# Interface edits in a minibinder against ScpB

The target is the bacterial SMC-Scp complex subunit ScpB.

Target sequence: MQESSQETSNDTVARPEELRLLEALLFASTEPLDEASLAKRMPDGVDIKVALAQLQADYAMRGVNLVKVANKWTFRTAG

Starting binder sequence: SEEEEEEIFSAFTLYLSPRFLKKLIEVRKIVEEMEDKGSSPEDVFDFYRRKMRKIIIEAIKEELQN

The predicted pose of the binder on its target:
Amino acid sequence: MQESSQETSNDTVARPEELRLLEALLFASTEPLDEASLAKRMPDGVDIKVALAQLQADYAMRGVNLVKVANKWTFRTAG
Amino acid sequence: SEEEEEEIFSAFTLYLSPRFLKKLIEVRKIVEEMEDKGSSPEDVFDFYRRKMRKIIIEAIKEELQN
């Protein structure tokens, strides 16, 4: 039984470790990736939509942003 | 080759190895320093991409070739 801290309450949040992996995947990829493709490469139990939203917010005020275009996600420079 | 790299990326699932994670965190710290020093967004993006690709590919090859 995986009785880890399942903070599945009102605010499901991605773990910092999961954000680092998602960040690395998106920067390393040569093409924008949809959520299904990202989820396949992430550990079990990651809520990909939550992780993407948190990562996007983390980069919102920086010169490199996480963006969603045609239901696919990629990093690009602001401007 | 590009085809080989794409097959590598297609065949892996990331995991939370402490050693792998530590490398990711260290790169993030370097990037934050680059930003603090006024590096352009393009330089930051290029650095991140190069380092993340290198780290991920190296980690995947170690897991697949052991």

All structures and binding effects described here are computed predictions, not measurements.

## Helix 3 and the N-terminal segment

Round 1 applies F45W+Y48F+R49Y to helix 3 of the starting design, the current lead. Binder F45 rests on target F27, V64 and F75, binder Y48 lies against target F27 and Y59 and hydrogen-bonds to E23 and Y59, and binder R49 touches target T30. The combination is predicted to be very harmful. No reliable bound structure emerges, and the edits' effects cannot be separated.

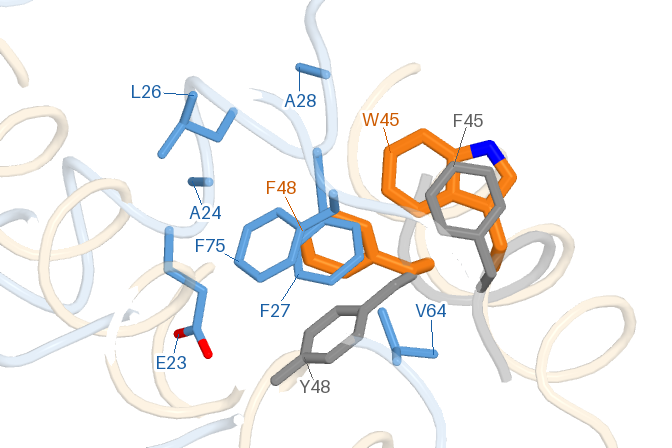
F45W and Y48F overlaid on the earlier pose near target E23, F27, V64 and F75, with old side chains gray, new ones orange and target residues blue. In every panel, a dashed line is a polar contact in that particular model; only those that persist from model to model count as bonds in the text.

Round 2 makes E6G in helix 1, where the glutamate has no lasting target contact. The edit is predicted to be harmless but brings no gain, so the current lead stands. Glycine makes no lasting contact either, and binder F12 leaves target L25 at no apparent cost.

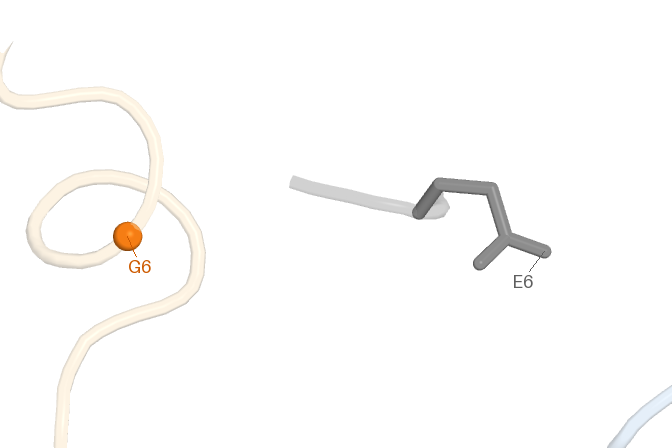
E6G, with the old binder overlaid on the new pose and no target residue close enough to draw.

Round 3 introduces Y48D, replacing the ring that lies on target F27 and Y59 and hydrogen-bonds to E23 and Y59. This is predicted to be very harmful, and the binder cannot be placed with confidence. Aspartate probably fails to fill the ring's space while bringing negative charge near target E23.

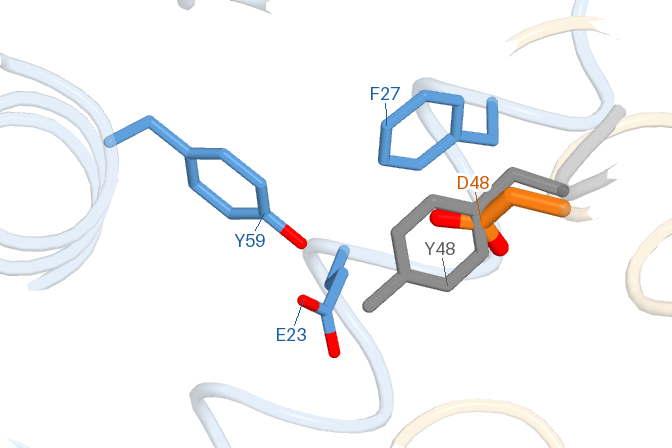
Y48D overlaid on the earlier pose beside target E23, F27 and Y59.

Round 4 tests Y15R in the loop after helix 1, where the tyrosine has no consistent target partner. The prediction is a harmless, neutral edit, which is not retained. Arginine only grazes target L21, probably too lightly to matter, and binder F12 again loses target L25.

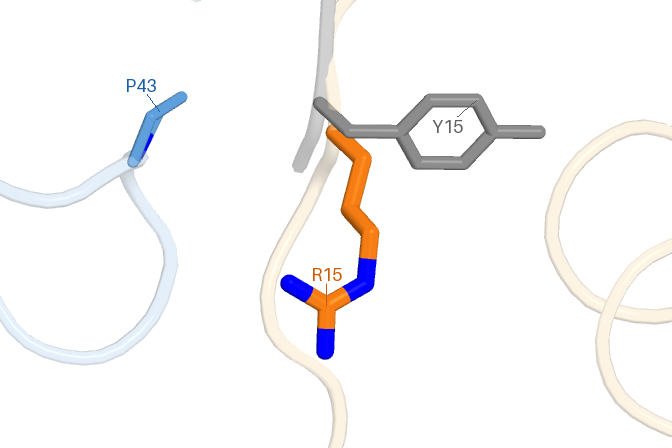
Y15R shown with target P43.

In round 5, F45Q replaces the phenyl ring that sits on target F27, V64 and F75. The edit is predicted to be very harmful and yields no dependable pose. A polar amide is likely a poor cover for this hydrophobic patch.

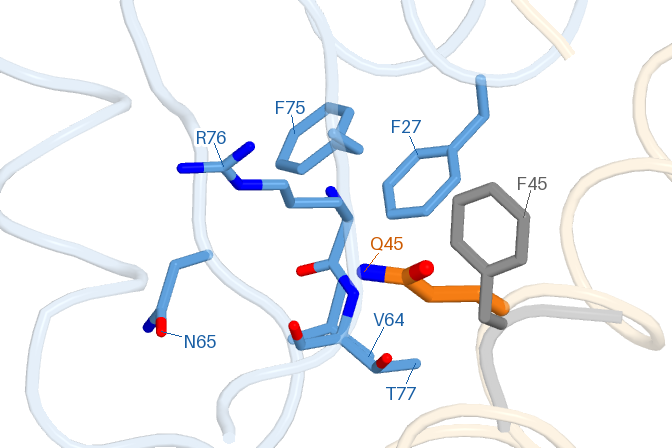
F45Q overlaid on the earlier pose among target F27, V64, F75 and T77.

## The binder loop and its neighboring helices

Round 6 combines F9I+T13K+F45L. In helix 1, binder F9 touches target A28 and hydrogen-bonds through its backbone to target R41. Binder T13, in the loop, leans on the same arginine, and binder F45 covers target F27, V64 and F75. Together the edits are predicted to be helpful, and this design becomes the current lead.

Binder I9 makes only glancing contacts, but K13 lies along target R41, M42 and P43 and forms a salt bridge with target D44. Binder L45 keeps the hydrophobic patch and extends to target R76 and T77, while binder R49 gains a hydrogen bond to the backbone of target F75. The new charge pair and the leucine's fit are both plausible contributors, though neither is tested alone.

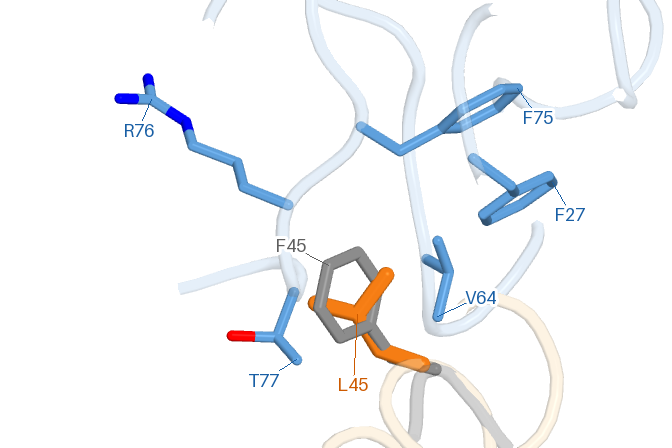
F45L with target F27, V64, F75, R76 and T77.

Round 7 tries E6Y+L14T+R49E. In the current lead, binder E6 hydrogen-bonds to target T30, close to the like-charged E31. Binder L14, in the loop, contacts target L21 and L25 and pairs backbones with target R41, while binder R49 engages target F27 and the F75 backbone. The set is predicted to be harmful and is dropped.

Binder Y6 merely brushes target S29. Binder T14 keeps target L21 and a hydrogen bond to the R41 backbone but loses L25, and binder E49 retains only target F27. Binder F20 also leaves target L21. Thinner hydrophobic packing may contribute, as may glutamate's inability to donate the hydrogen bond that arginine makes.

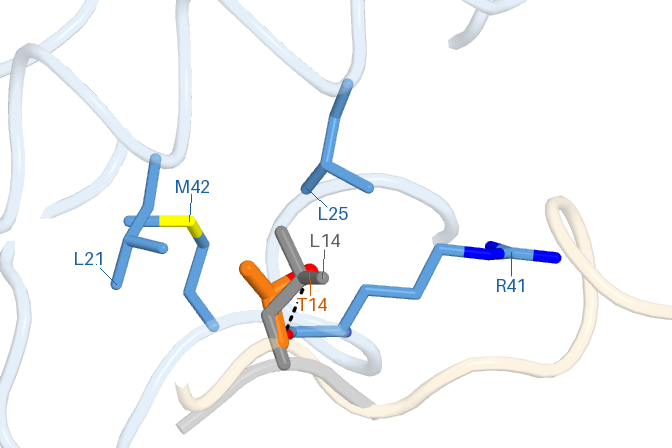
L14T with target L21, L25, R41 and M42.

## Helix 2 against the target helix

Round 8 makes L24I in helix 2, where leucine contacts target R20, L21 and A24. Predicted to be helpful, the edit joins the current lead. Isoleucine touches just target R20 and A24. Elsewhere, binder Y15 gains target P43, binder I56 gains target L25, and binder R28 is no longer near the like charge of target R62, although binder L16 and F20 lose target E17 and L21, respectively. The β-branched side chain may work by reseating the binder, since it adds no partner of its own.

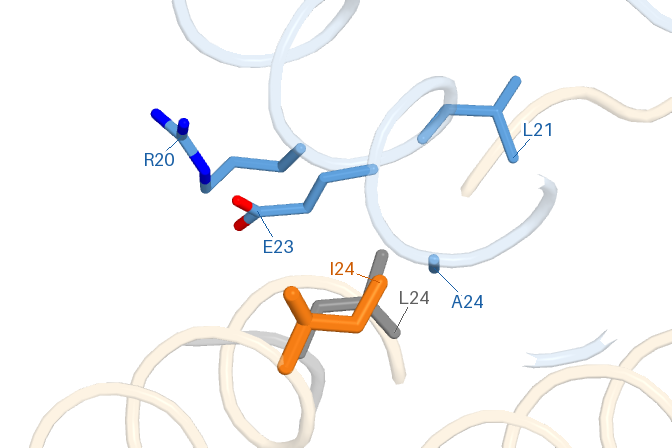
L24I with target R20, L21, E23 and A24.

Round 9 tests R28Y, one turn along helix 2. The arginine lies against target R20, despite their like charges, and against target E23, with which it forms a salt bridge. Its replacement is predicted to be very harmful. Tyrosine touches the same residues but cannot form the charge pair, and the recently gained contacts of binder Y15 and I56 disappear. Binder L16 and I25 pick up target E17 and R20, but such packing appears not to compensate for the salt bridge.

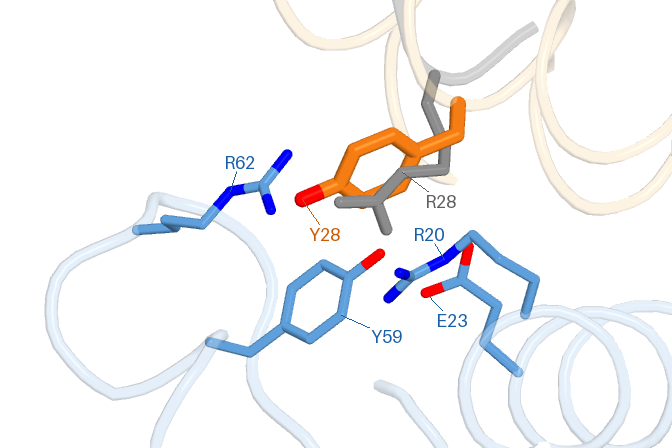
R28Y with target R20, E23, Y59 and R62.

## The loop and the helix 3 face

Round 10 brings L16I+Y48H+A59H. Binder L16, in the loop, touches target L21. In helix 3, binder Y48 rests on target F27 and Y59 with a hydrogen bond to the latter, and binder A59 has no stable partner. These edits are predicted to be harmless, with no real gain, and are not carried forward.

Binder I16 adds target E17, binder H48 keeps only target F27, and binder H59 remains unengaged. Other contacts are traded, including binder L45 losing target F75 and binder R49 gaining a hydrogen bond to the target L26 backbone. Set beside Y48D, this suggests that a ring against target F27 matters more than the tyrosine hydroxyl, although the accompanying edits could mask a cost.

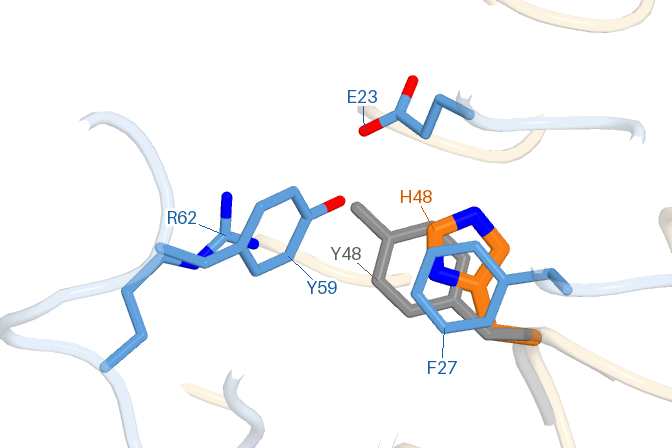
Y48H with target E23, F27, Y59 and R62.

Round 11 applies S10A+L16Y+L45E. Binder S10, in helix 1, hydrogen-bonds to target R41 through backbone and side chain, binder L16 touches target L21, and binder L45 spans target F27, V64 and F75 through T77. The result is predicted to be harmful. Binder A10 keeps the backbone bond and Y16 spreads over target E17, E18, L21 and P43, but binder E45 holds only target T77, packing there and hydrogen-bonding to its backbone. Uncovering the hydrophobic patch is the likeliest cause, in line with F45Q.

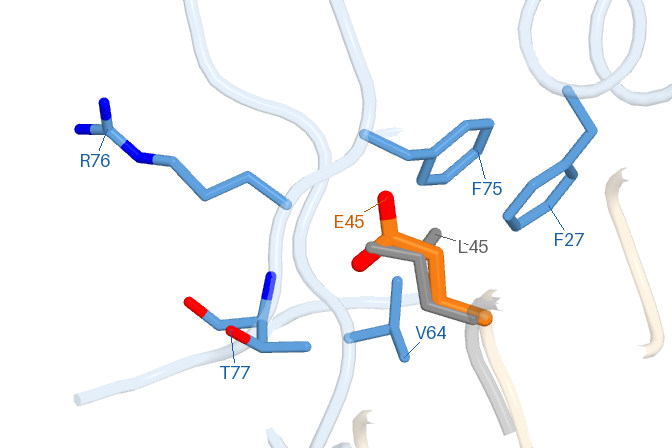
L45E with target F27, V64, F75, R76 and T77.

Round 12 combines K13M+I24K+P41Q. Binder K13 pairs with target D44, binder I24 sits on target R20 and A24, and binder P41, early in helix 3, meets target G63 and T77. The combination is predicted to be very harmful. Without a trustworthy pose the cause is uncertain, but candidates include the lost salt bridge, a positive charge beside target R20 and the removal of a compact proline.

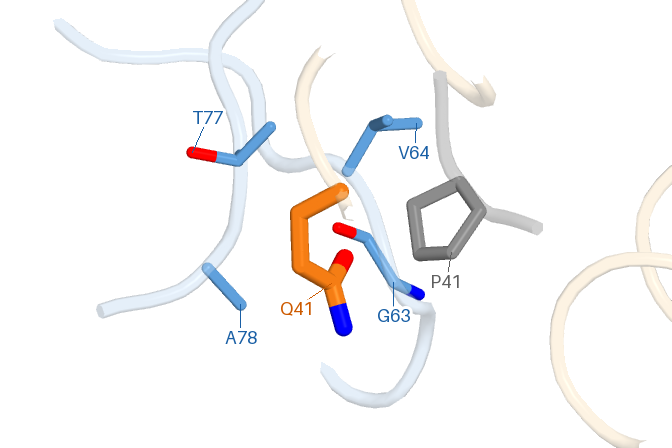
P41Q with target G63, V64, T77 and A78.

## Helix 2 near target R20 and R62

Round 13 makes E32R in helix 2, where glutamate only skims target R62. The charge reversal is predicted to be harmless, leaving the current lead unchanged. The new arginine lies against target R62, so added packing may offset the repulsion, or the position may simply matter little.

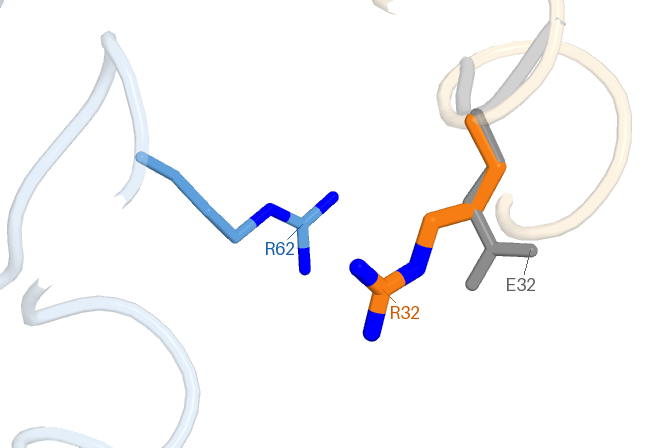
E32R beside target R62.

Round 14 places L21Y+I24F+V31W along helix 2. Binder L21 contacts target E17 and R20, binder I24 contacts target R20 and A24, and binder V31 scarcely reaches target R62. Collectively the edits are predicted to be very harmful. Binder Y21 keeps only target R20, binder F24 adds target E23, and binder W31 reaches target F27, Y59, R62 and V64. Meanwhile, binder Y15, R28 and P41 lose their packing against target P43, E23 and G63, respectively. The larger rings may make their contacts by displacing established ones.

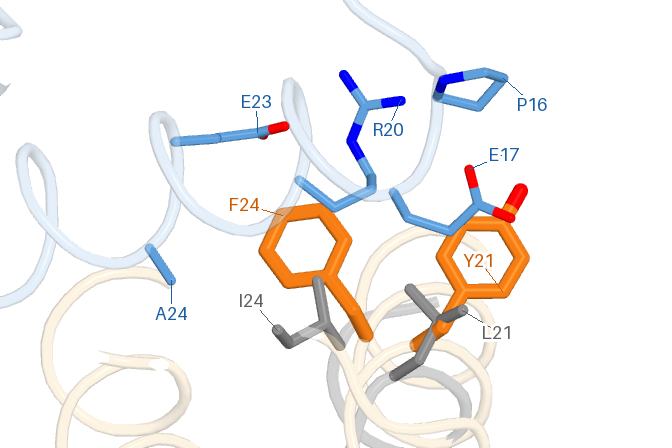
I24F and L21Y with target E17, R20, E23 and A24.

## Contacts around target F27 and R41

Round 15 tries Y15V+L45W+R49Q. Binder Y15 rests on target P43, binder L45 covers target F27, V64 and F75 through T77, and binder R49 engages target F27 and the F75 backbone. This set is predicted to be very harmful. Binder V15 just grazes target L21, and binder W45 retains only target F27 and V64. Binder Q49 still touches target F27 but hydrogen-bonds to the backbones of target F27 and S29 instead of F75. A weaker hold on the target's F75–T77 strand is a plausible reason, though no single edit is isolated.

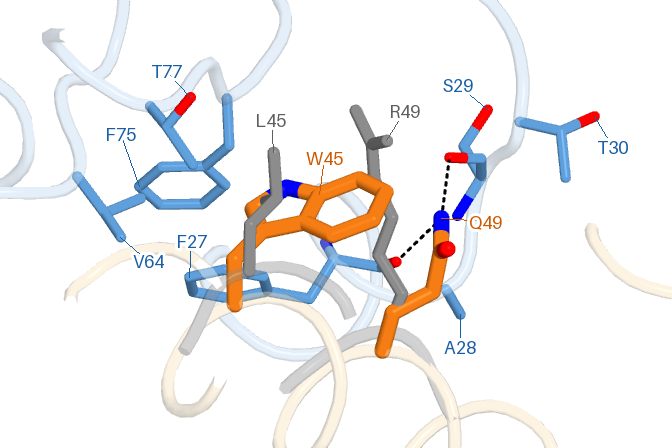
L45W and R49Q with target F27, S29, V64, F75 and T77.

Round 16 introduces S10E, at the serine whose backbone and hydroxyl hydrogen-bond to target R41. The edit is predicted to be harmless, making little difference, and is not kept. Glutamate has no persistent target contact, and the contacts do not explain why losing those bonds costs so little.

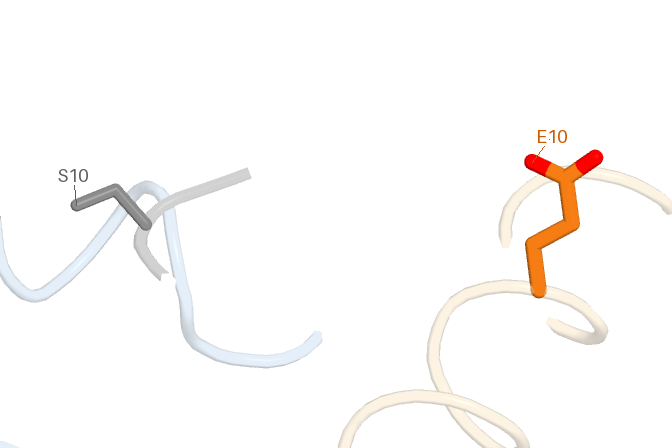
S10E, with the old binder overlaid on the new pose and no target residue within drawing range.

## The interface as a whole

The best design is that of round 8, which carries F9I+T13K+L24I+F45L and is predicted to be far better than the starting binder.

Final binder sequence: SEEEEEEIISAFKLYLSPRFLKKIIEVRKIVEEMEDKGSSPEDVLDFYRRKMRKIIIEAIKEELQN

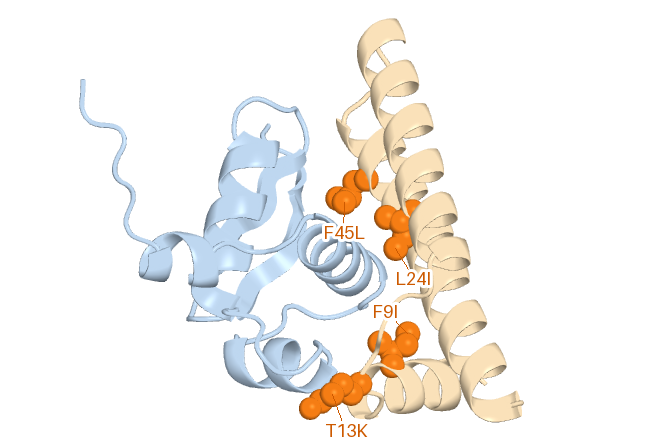
The final complex, with the target pale blue, the binder pale orange and the side chains changed by F9I+T13K+L24I+F45L as orange spheres.

The predictions favor a binder whose helix 3 covers the hydrophobic patch at target F27, V64 and F75. Binder position 45 suits leucine or phenylalanine, whereas glutamine fares poorly alone, and glutamate and tryptophan appear only in harmful combinations. Binder position 48 appears to need a ring against target F27 and does not tolerate aspartate. Binder P41 and R49 contact the target's F75–T77 strand and seem worth keeping, although they are only ever replaced alongside other residues.

On helix 2, the predictions favor isoleucine at binder position 24, against target R20 and A24, and arginine at position 28 to pair with target E23. In the loop, the favored design has K13 facing target D44 and a hydrophobic L14 on target L21, both supported only by combined edits. Binder positions 6, 10, 15 and 32 each tolerate the single edit tried there. The changes to avoid are polar side chains over the hydrophobic patch, loss of the salt bridge to target E23, and several bulky aromatics added together along helix 2.